The binder covers a mostly helical patch on a bacterial YCII-related domain-containing protein, where nonpolar side chains lie among charged and polar ones, with a strand and a loop completing the surface. All structures and outcomes here are predictions from models, and none has been checked by experiment.

Target sequence: MFVITLRFADKTRAPQFMDGHNAWIRRGFDDGVFLLVGSLKPKAGGAILAHNASAEEIEARVKDDPFVAQGIVSAEILAIAPGRTDERLAFLKG

Starting binder: NLIPLSEEERAEFERELREQEEYFGFPEFLKNPTPEVRRAYEAFVANFIAYFQEKVRRQRARRAAQ

In silico complex, binder last:
Amino acid sequence: MFVITLRFADKTRAPQFMDGHNAWIRRGFDDGVFLLVGSLKPKAGGAILAHNASAEEIEARVKDDPFVAQGIVSAEILAIAPGRTDERLAFLKG
Amino acid sequence: NLIPLSEEERAEFERELREQEEYFGFPEFLKNPTPEVRRAYEAFVANFIAYFQEKVRRQRARRAAQ
Repeated sequence: MFVITLRFADKTRAPQFMDGHNAWIRRGFDDGVFLLVGSLKPKAGGAILAHNASAEEIEARVKDDPFVAQGIVSAEILAIAPGRTDERLAFLKG
Repeated sequence: NLIPLSEEERAEFERELREQEEYFGFPEFLKNPTPEVRRAYEAFVANFIAYFQEKVRRQRARRAAQ
């Protein structure tokens, strides 16, 4: 699984890309890759939990985010081998 | 040049602007703004206006082509 952070770098140019960014998030959920999308506090950007994809696929997917492509956010991808989970997330161990 | 917005278009402008302001944290940052934060907000708003104006122009052009 992966932890993805999208830290704001230049949010002044964001308005025209917001719809594309939201569509990109929606595709991540629709494809079964994104498990959670949330905000980094205090309003520092976004964070994503992802699974069901190779590291190469996650990297390519992140590059397709309009916010990443336009430098609105800086992306970091952390690969995690799940160790212990809550029962509700046991499917991540597979 | 800015086009005049209908009542419906203006309501949508204000709703979308508020949503993006919240997403980027501007209400919190503007409580004690530095000059840098003020300039960033002004640039953000200017870019939002340009975006929304173009969106409305395209929507009106599509409707006129029907």

At the start, Y23 and F24 on the binder's first helix meet a nonpolar cluster on the target: F8, A14, M18 and F67. The binder's third helix lies over target T12, P15 and Q16. Each step swaps one or more binder residues in the running best, initially this starting design, and is compared with it.

## Step 1: Lysine in the loop

What does G25K do? It is expected to hurt. Binder G25, just after the first helix, only grazes target K43, and with lysine the binder cannot be placed reliably. Lost glycine flexibility or repulsion between the lysines could be responsible.

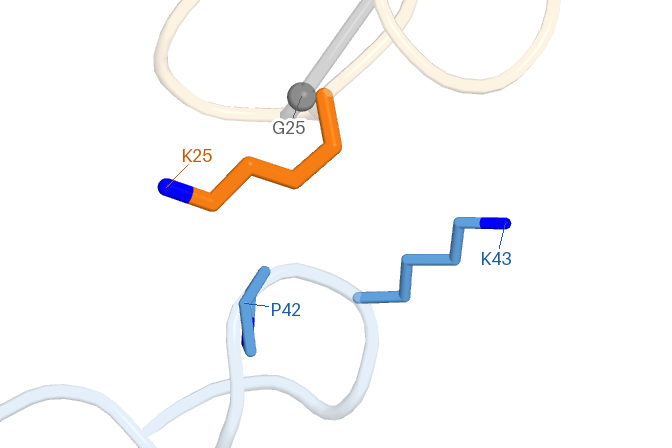
G25K near target P42 and K43, with the old side chain gray, the new one orange and target residues blue. The close-ups each come from a single predicted structure, whose polar contacts are dashed; a bond that most other predictions lack is treated as absent in the text.

## Step 2: Alanine on the third helix

How does Y51A fare? This swap is also expected to hurt. The binder's tyrosine rests against target P15 and Q16, and the alanine variant has no dependable pose, perhaps because a methyl group covers less surface than a ring.

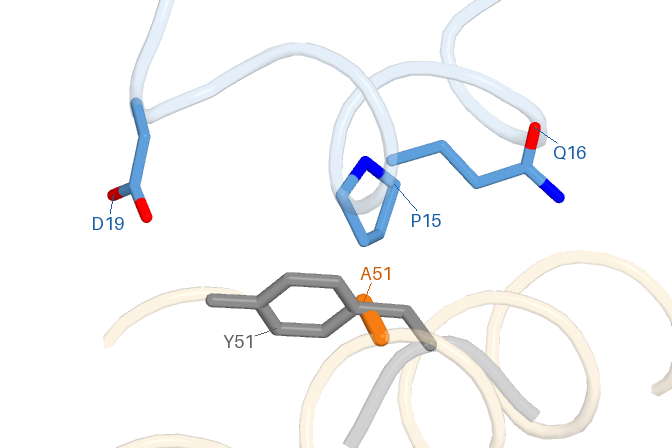
Y51A beside target P15, Q16 and D19.

## Step 3: Two rings and a glycine

What about Y23M+G25A+F44N? The combination is predicted to hurt. Binder Y23 lies against target F8 and M18, and binder F44 against target T12 and P15. Removing both rings while stiffening the loop leaves the pose uncertain, though no single swap can be blamed.

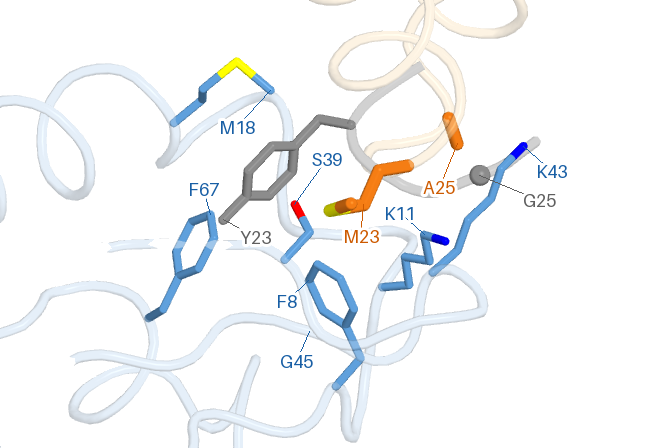
Y23M+G25A with target F8, K11, M18, S39, K43, G45 and F67.

## Step 4: Isoleucine, tryptophan and leucine

Does F24I+F26W+N47L help or hurt? It is expected to hurt badly, and no clear complex emerges. Binder F24 reaches into the target's nonpolar cluster, while F26 has no lasting contact. Binder N47 hydrogen-bonds to the backbone of target T12, which a leucine side chain cannot do.

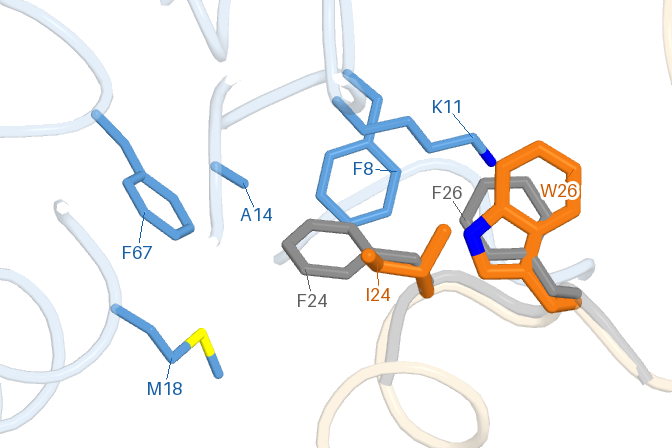
F24I+F26W laid onto the earlier pose, with target F8, K11, A14, M18 and F67.

## Step 5: Three phenylalanines

What comes of F24I+F29V+F44M? These swaps should hurt considerably. Binder F24 and F44 press on the target, while F29, on the second helix, brushes target K11, P42 and K43. The variant has no trustworthy placement, suggesting that nonpolar side chains also need suitable shapes.

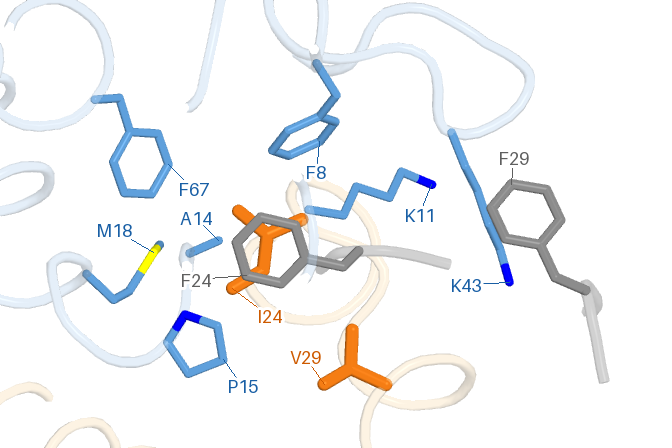
F24I+F29V with target F8, K11, A14, P15, M18, K43 and F67.

## Step 6: Around the target's proline

How does Q20M+F48S+Y51L compare? It is expected to hurt. All three original binder residues touch target P15, and without them the pose is unresolved. Aromatic rings often stack well on proline, so losing two may matter.

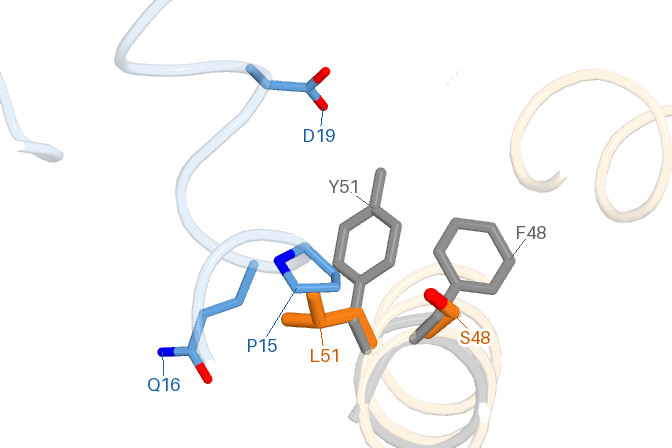
F48S+Y51L laid onto the earlier pose, with target P15, Q16 and D19.

## Step 7: Three aromatic positions

What happens with Y23F+F24L+Y51A? It is expected to help greatly and becomes the running best.

Binder F23 keeps target F8 and M18 and adds F67, so shedding the hydroxyl may suit this nonpolar cluster. Binder L24 gives up target M18 and F67 but retains F8, K11 and A14, along with its backbone hydrogen bond to K11. Binder A51 still touches target P15 and Q16.

Elsewhere, binder K55 gains a salt bridge to target D19, while binder Q20, E22 and F44 lose their links to target P15, K43 and T12, respectively. Since Y51A alone is unfavorable, either its effect depends on context or the other swaps outweigh it.

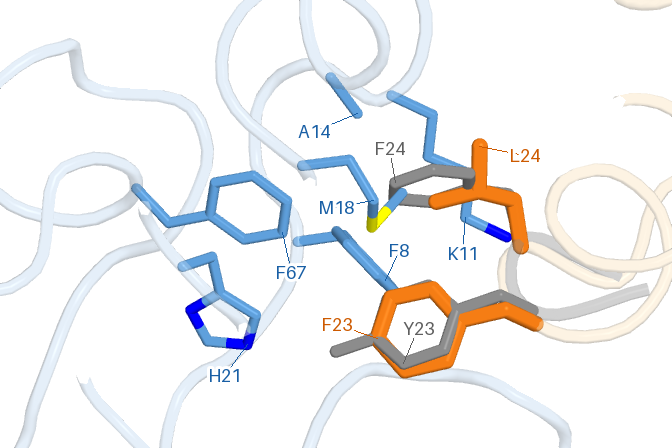
Y23F+F24L with target F8, K11, A14, M18, H21 and F67.

## Step 8: Along the third helix

Where does F44Q+F48V+K55Y lead? It is predicted to hurt severely, leaving no reliable pose. Binder F44 and F48 both cover target P15, and binder K55 pairs with target D19. Losing two rings and a charge together probably undermines this helix's hold.

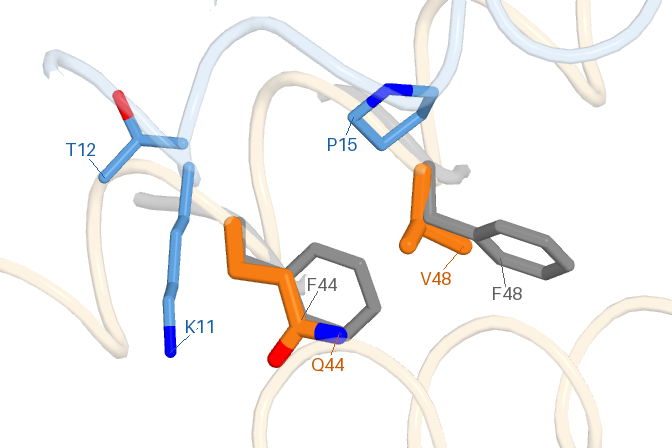
F44Q+F48V laid onto the earlier pose, with target K11, T12 and P15.

## Step 9: Isoleucine at 48

What does F48I do alone? It is expected to hurt badly. Binder F48 sits against target P15, and with isoleucine the binder finds no settled position. A branched side chain, although nonpolar, seems a poor substitute for a flat ring here.

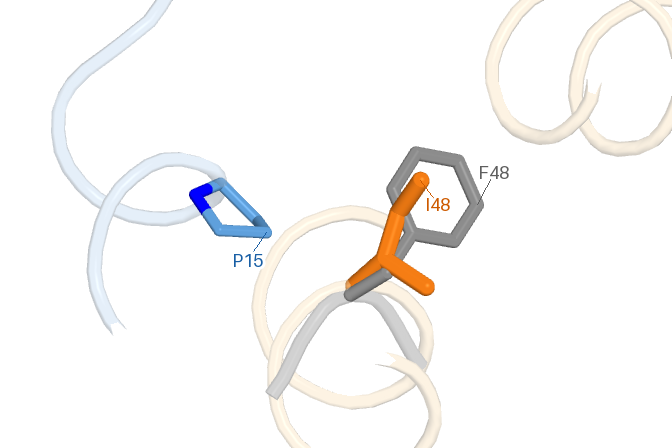
F48I beside target P15.

## Step 10: Arginine at 55

Does K55R change the picture? It is expected to hurt. Arginine keeps the salt bridge to target D19, and binder E22 regains a backbone hydrogen bond to target K43. These contacts do not explain the decline.

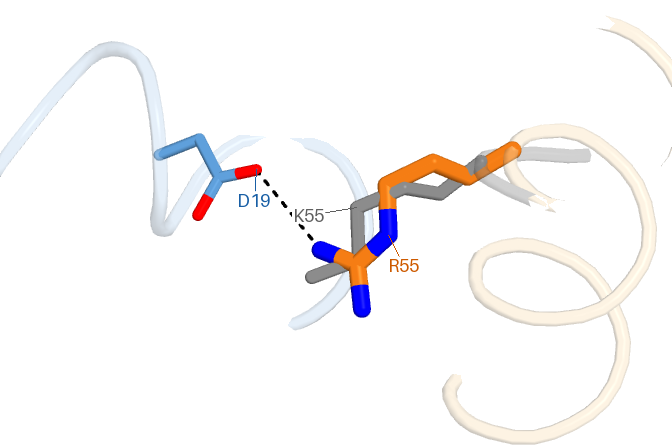
K55R beside target D19.

## Step 11: Tyrosine at 20

How does Q20Y turn out? This swap should hurt a great deal. Binder Q20 leans on target M18 from the first helix, whereas the tyrosine variant cannot be positioned with confidence. The rigid ring may be too bulky for that space.

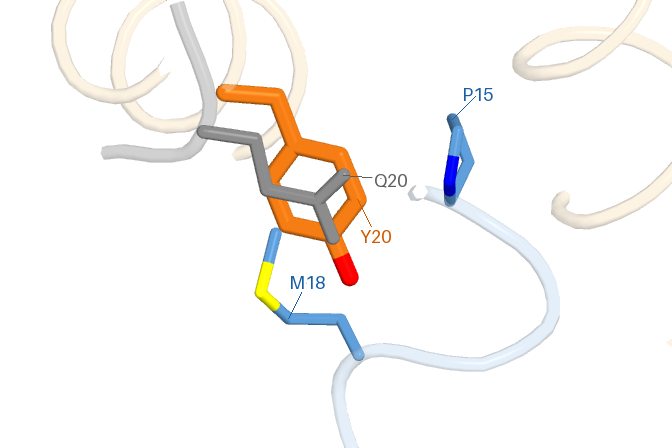
Q20Y beside target P15 and M18.

## Step 12: Glutamate at 40

What is the effect of A40E? It is expected to help, and joins the running best. On the binder's third helix, alanine scarcely reaches target T12, while glutamate rests against it, plausibly thanks to its length. Target K43 also gains a backbone hydrogen bond from binder E22 and closer packing from binder F29.

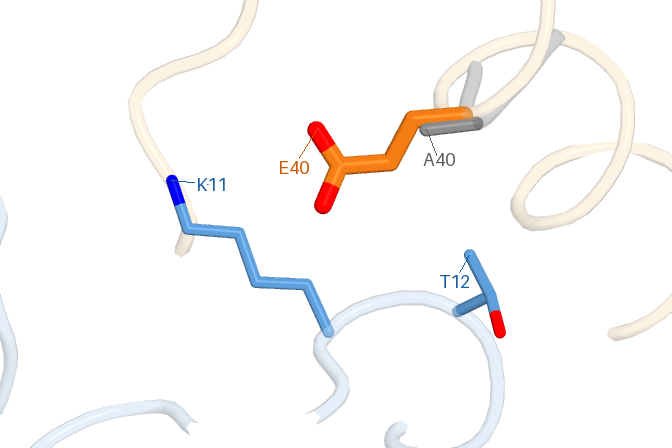
A40E beside target K11 and T12.

## Step 13: Near the target's threonine

And E40D+F44Y+N47S? Together they are predicted to hurt sharply, with no convincing pose. Shortening binder E40 and N47 may cost the packing and hydrogen bond at target T12, while F44Y adds a hydroxyl to a ring that covers target P15.

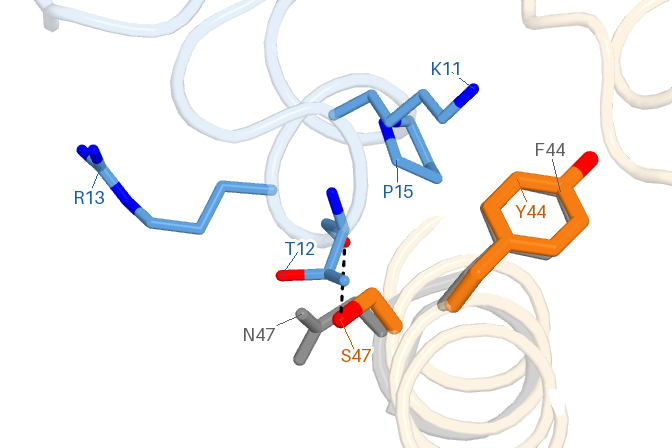
F44Y+N47S with target K11, T12, R13 and P15.

## Step 14: Away from the interface

What follows from F13W+E16T+I49V? The set is expected to hurt. None of these positions on the binder's first and third helices holds a target contact before or after, so contacts offer no explanation.

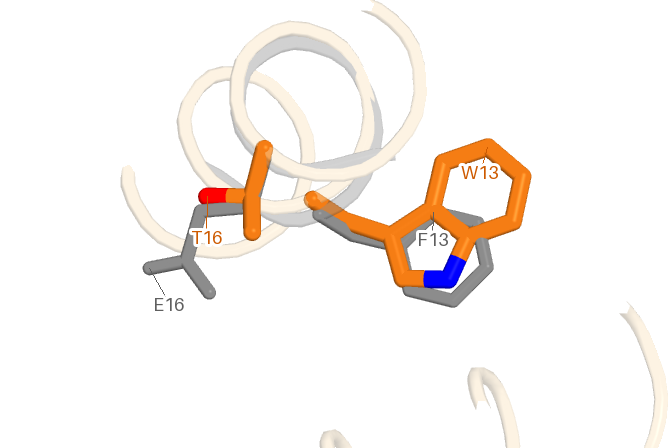
F13W+E16T, with no target residue close enough to draw.

## Step 15: Aspartate in the loop

How does G25D fare? It is predicted to hurt. Aspartate packs against target K43, which glycine only skims, and binder F26 now meets target K11. However, binder E22 loses its backbone hydrogen bond to target K43. With both charges unfavorable here, the loop may depend on glycine's backbone freedom.

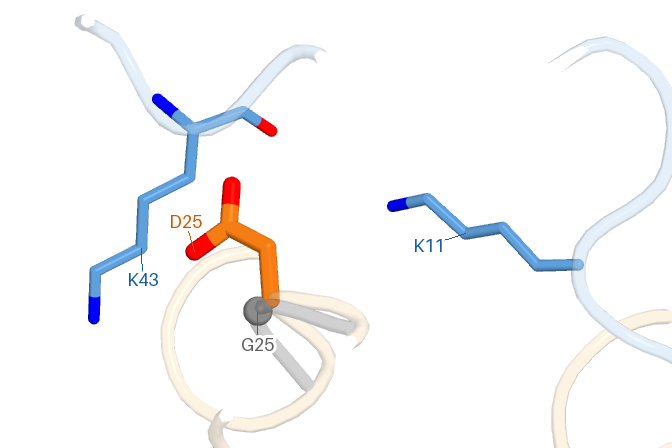
G25D beside target K11 and K43.

## Step 16: Aspartate, histidine and arginine

What does F29D+F44H+K55R bring? It is expected to hurt heavily, and the pose becomes uncertain. Polar groups replace the binder's phenylalanines against target K43 and P15, possibly weakening both contacts. K55R is already unfavorable alone in step 10.

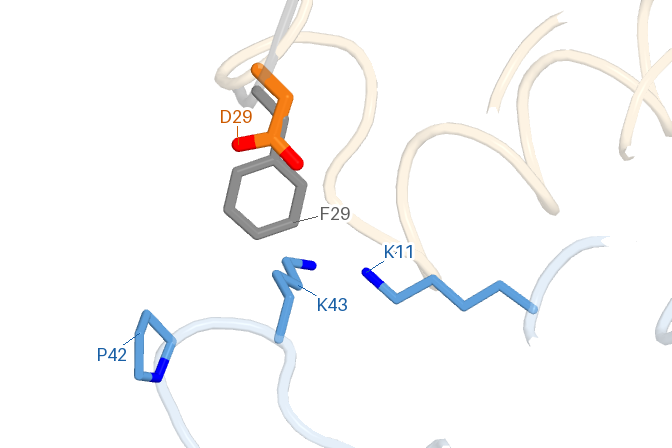
F29D laid onto the earlier pose, with target K11, P42 and K43.

## Step 17: A swap in each helix

What about E16S+F29L+Y41H? This trio is expected to help and is carried into the running best. Binder positions 16 and 41 make no lasting target contact either way. Binder L29 gives up phenylalanine's packing on target K43 and just brushes target K11. Binder F26 settles against target K11, while binder E22 loses its backbone hydrogen bond to target K43.

Step 15 shows those last two changes with the opposite outcome, so the contacts leave this gain unexplained.

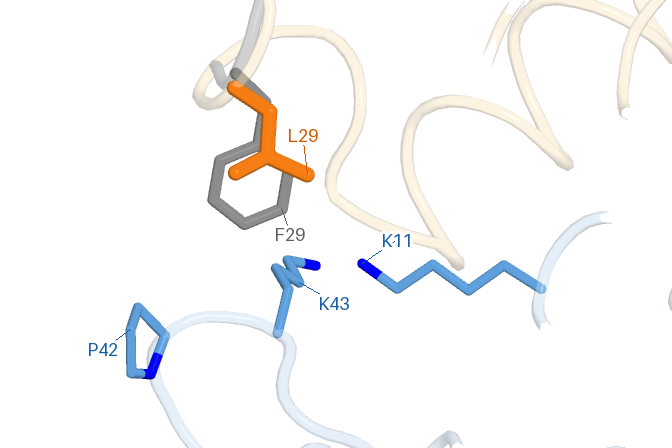
F29L beside target K11, P42 and K43.

## Step 18: Positions 24, 25 and 51

Does L24Q+G25D+A51L help or hurt? It should hurt substantially, and yields no dependable placement. Binder L24 nestles against target F8, K11 and A14, where polar glutamine probably fits poorly. The variant also loses the loop glycine and adds bulk facing target P15.

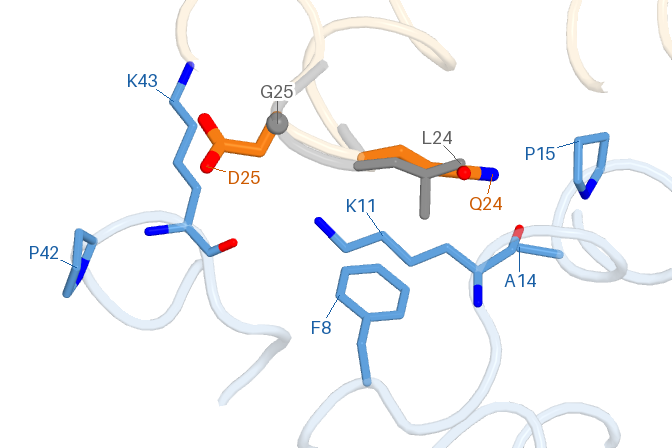
L24Q+G25D with target F8, K11, A14, P15, P42 and K43.

## Step 19: Two tryptophans and an isoleucine

How does G25W+F44I+F48W compare? It is expected to hurt badly. A large ring replaces the binder's glycine near target K43, and both phenylalanines over target P15 change shape. Crowding could explain why no clear pose remains.

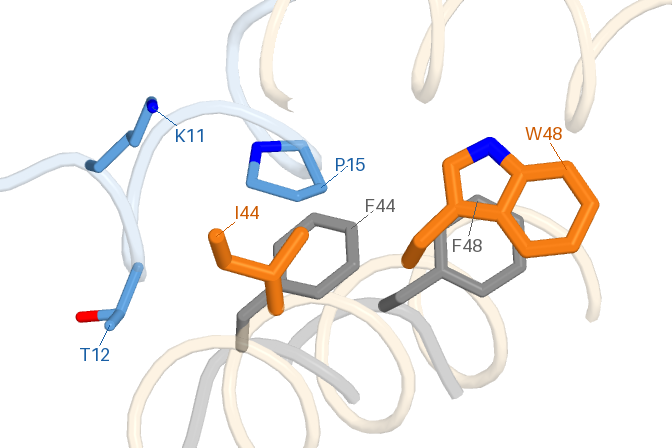
F44I+F48W with target K11, T12 and P15.

## What the predictions favor

The overall best, from step 17, carries E16S+Y23F+F24L+F29L+A40E+Y41H+Y51A. It ranks far above the start, and its interface is modelled with confidence.

Its sequence: NLIPLSEEERAEFERSLREQEEFLGFPELLKNPTPEVRREHEAFVANFIAAFQEKVRRQRARRAAQ

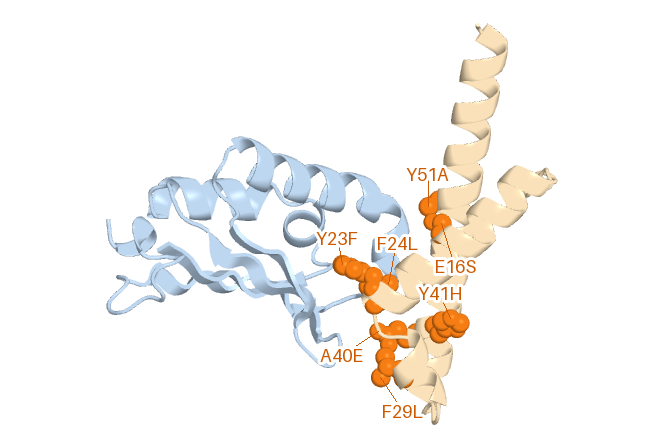
The whole final complex, with the target pale blue, the binder pale orange and side chains that differ from the start as orange spheres.

On the binder's first helix, the predictions favor nonpolar side chains at 23 and 24: phenylalanine against target F8, M18 and F67, and leucine against target F8, K11 and A14. This pair is only assessed together with alanine at 51. Glutamine is preferred to tyrosine at binder position 20, and glycine to either charged residue tried alone at 25.

On the third helix, they favor covering target P15 with binder F44 and F48, with the evidence clearest for F48. Binder E40 and A43 pack against target T12, whose backbone takes a hydrogen bond from binder N47. Salt bridges complete the modelled interface, from binder E22 to target K43 and from binder K55 to target D19, where lysine is preferred to arginine.

The clearest binder swaps to avoid are F48I, Q20Y and replacements of the loop glycine. Variants that alter F44 or N47, or put isoleucine or glutamine at 24, also rank lower, though always alongside other swaps.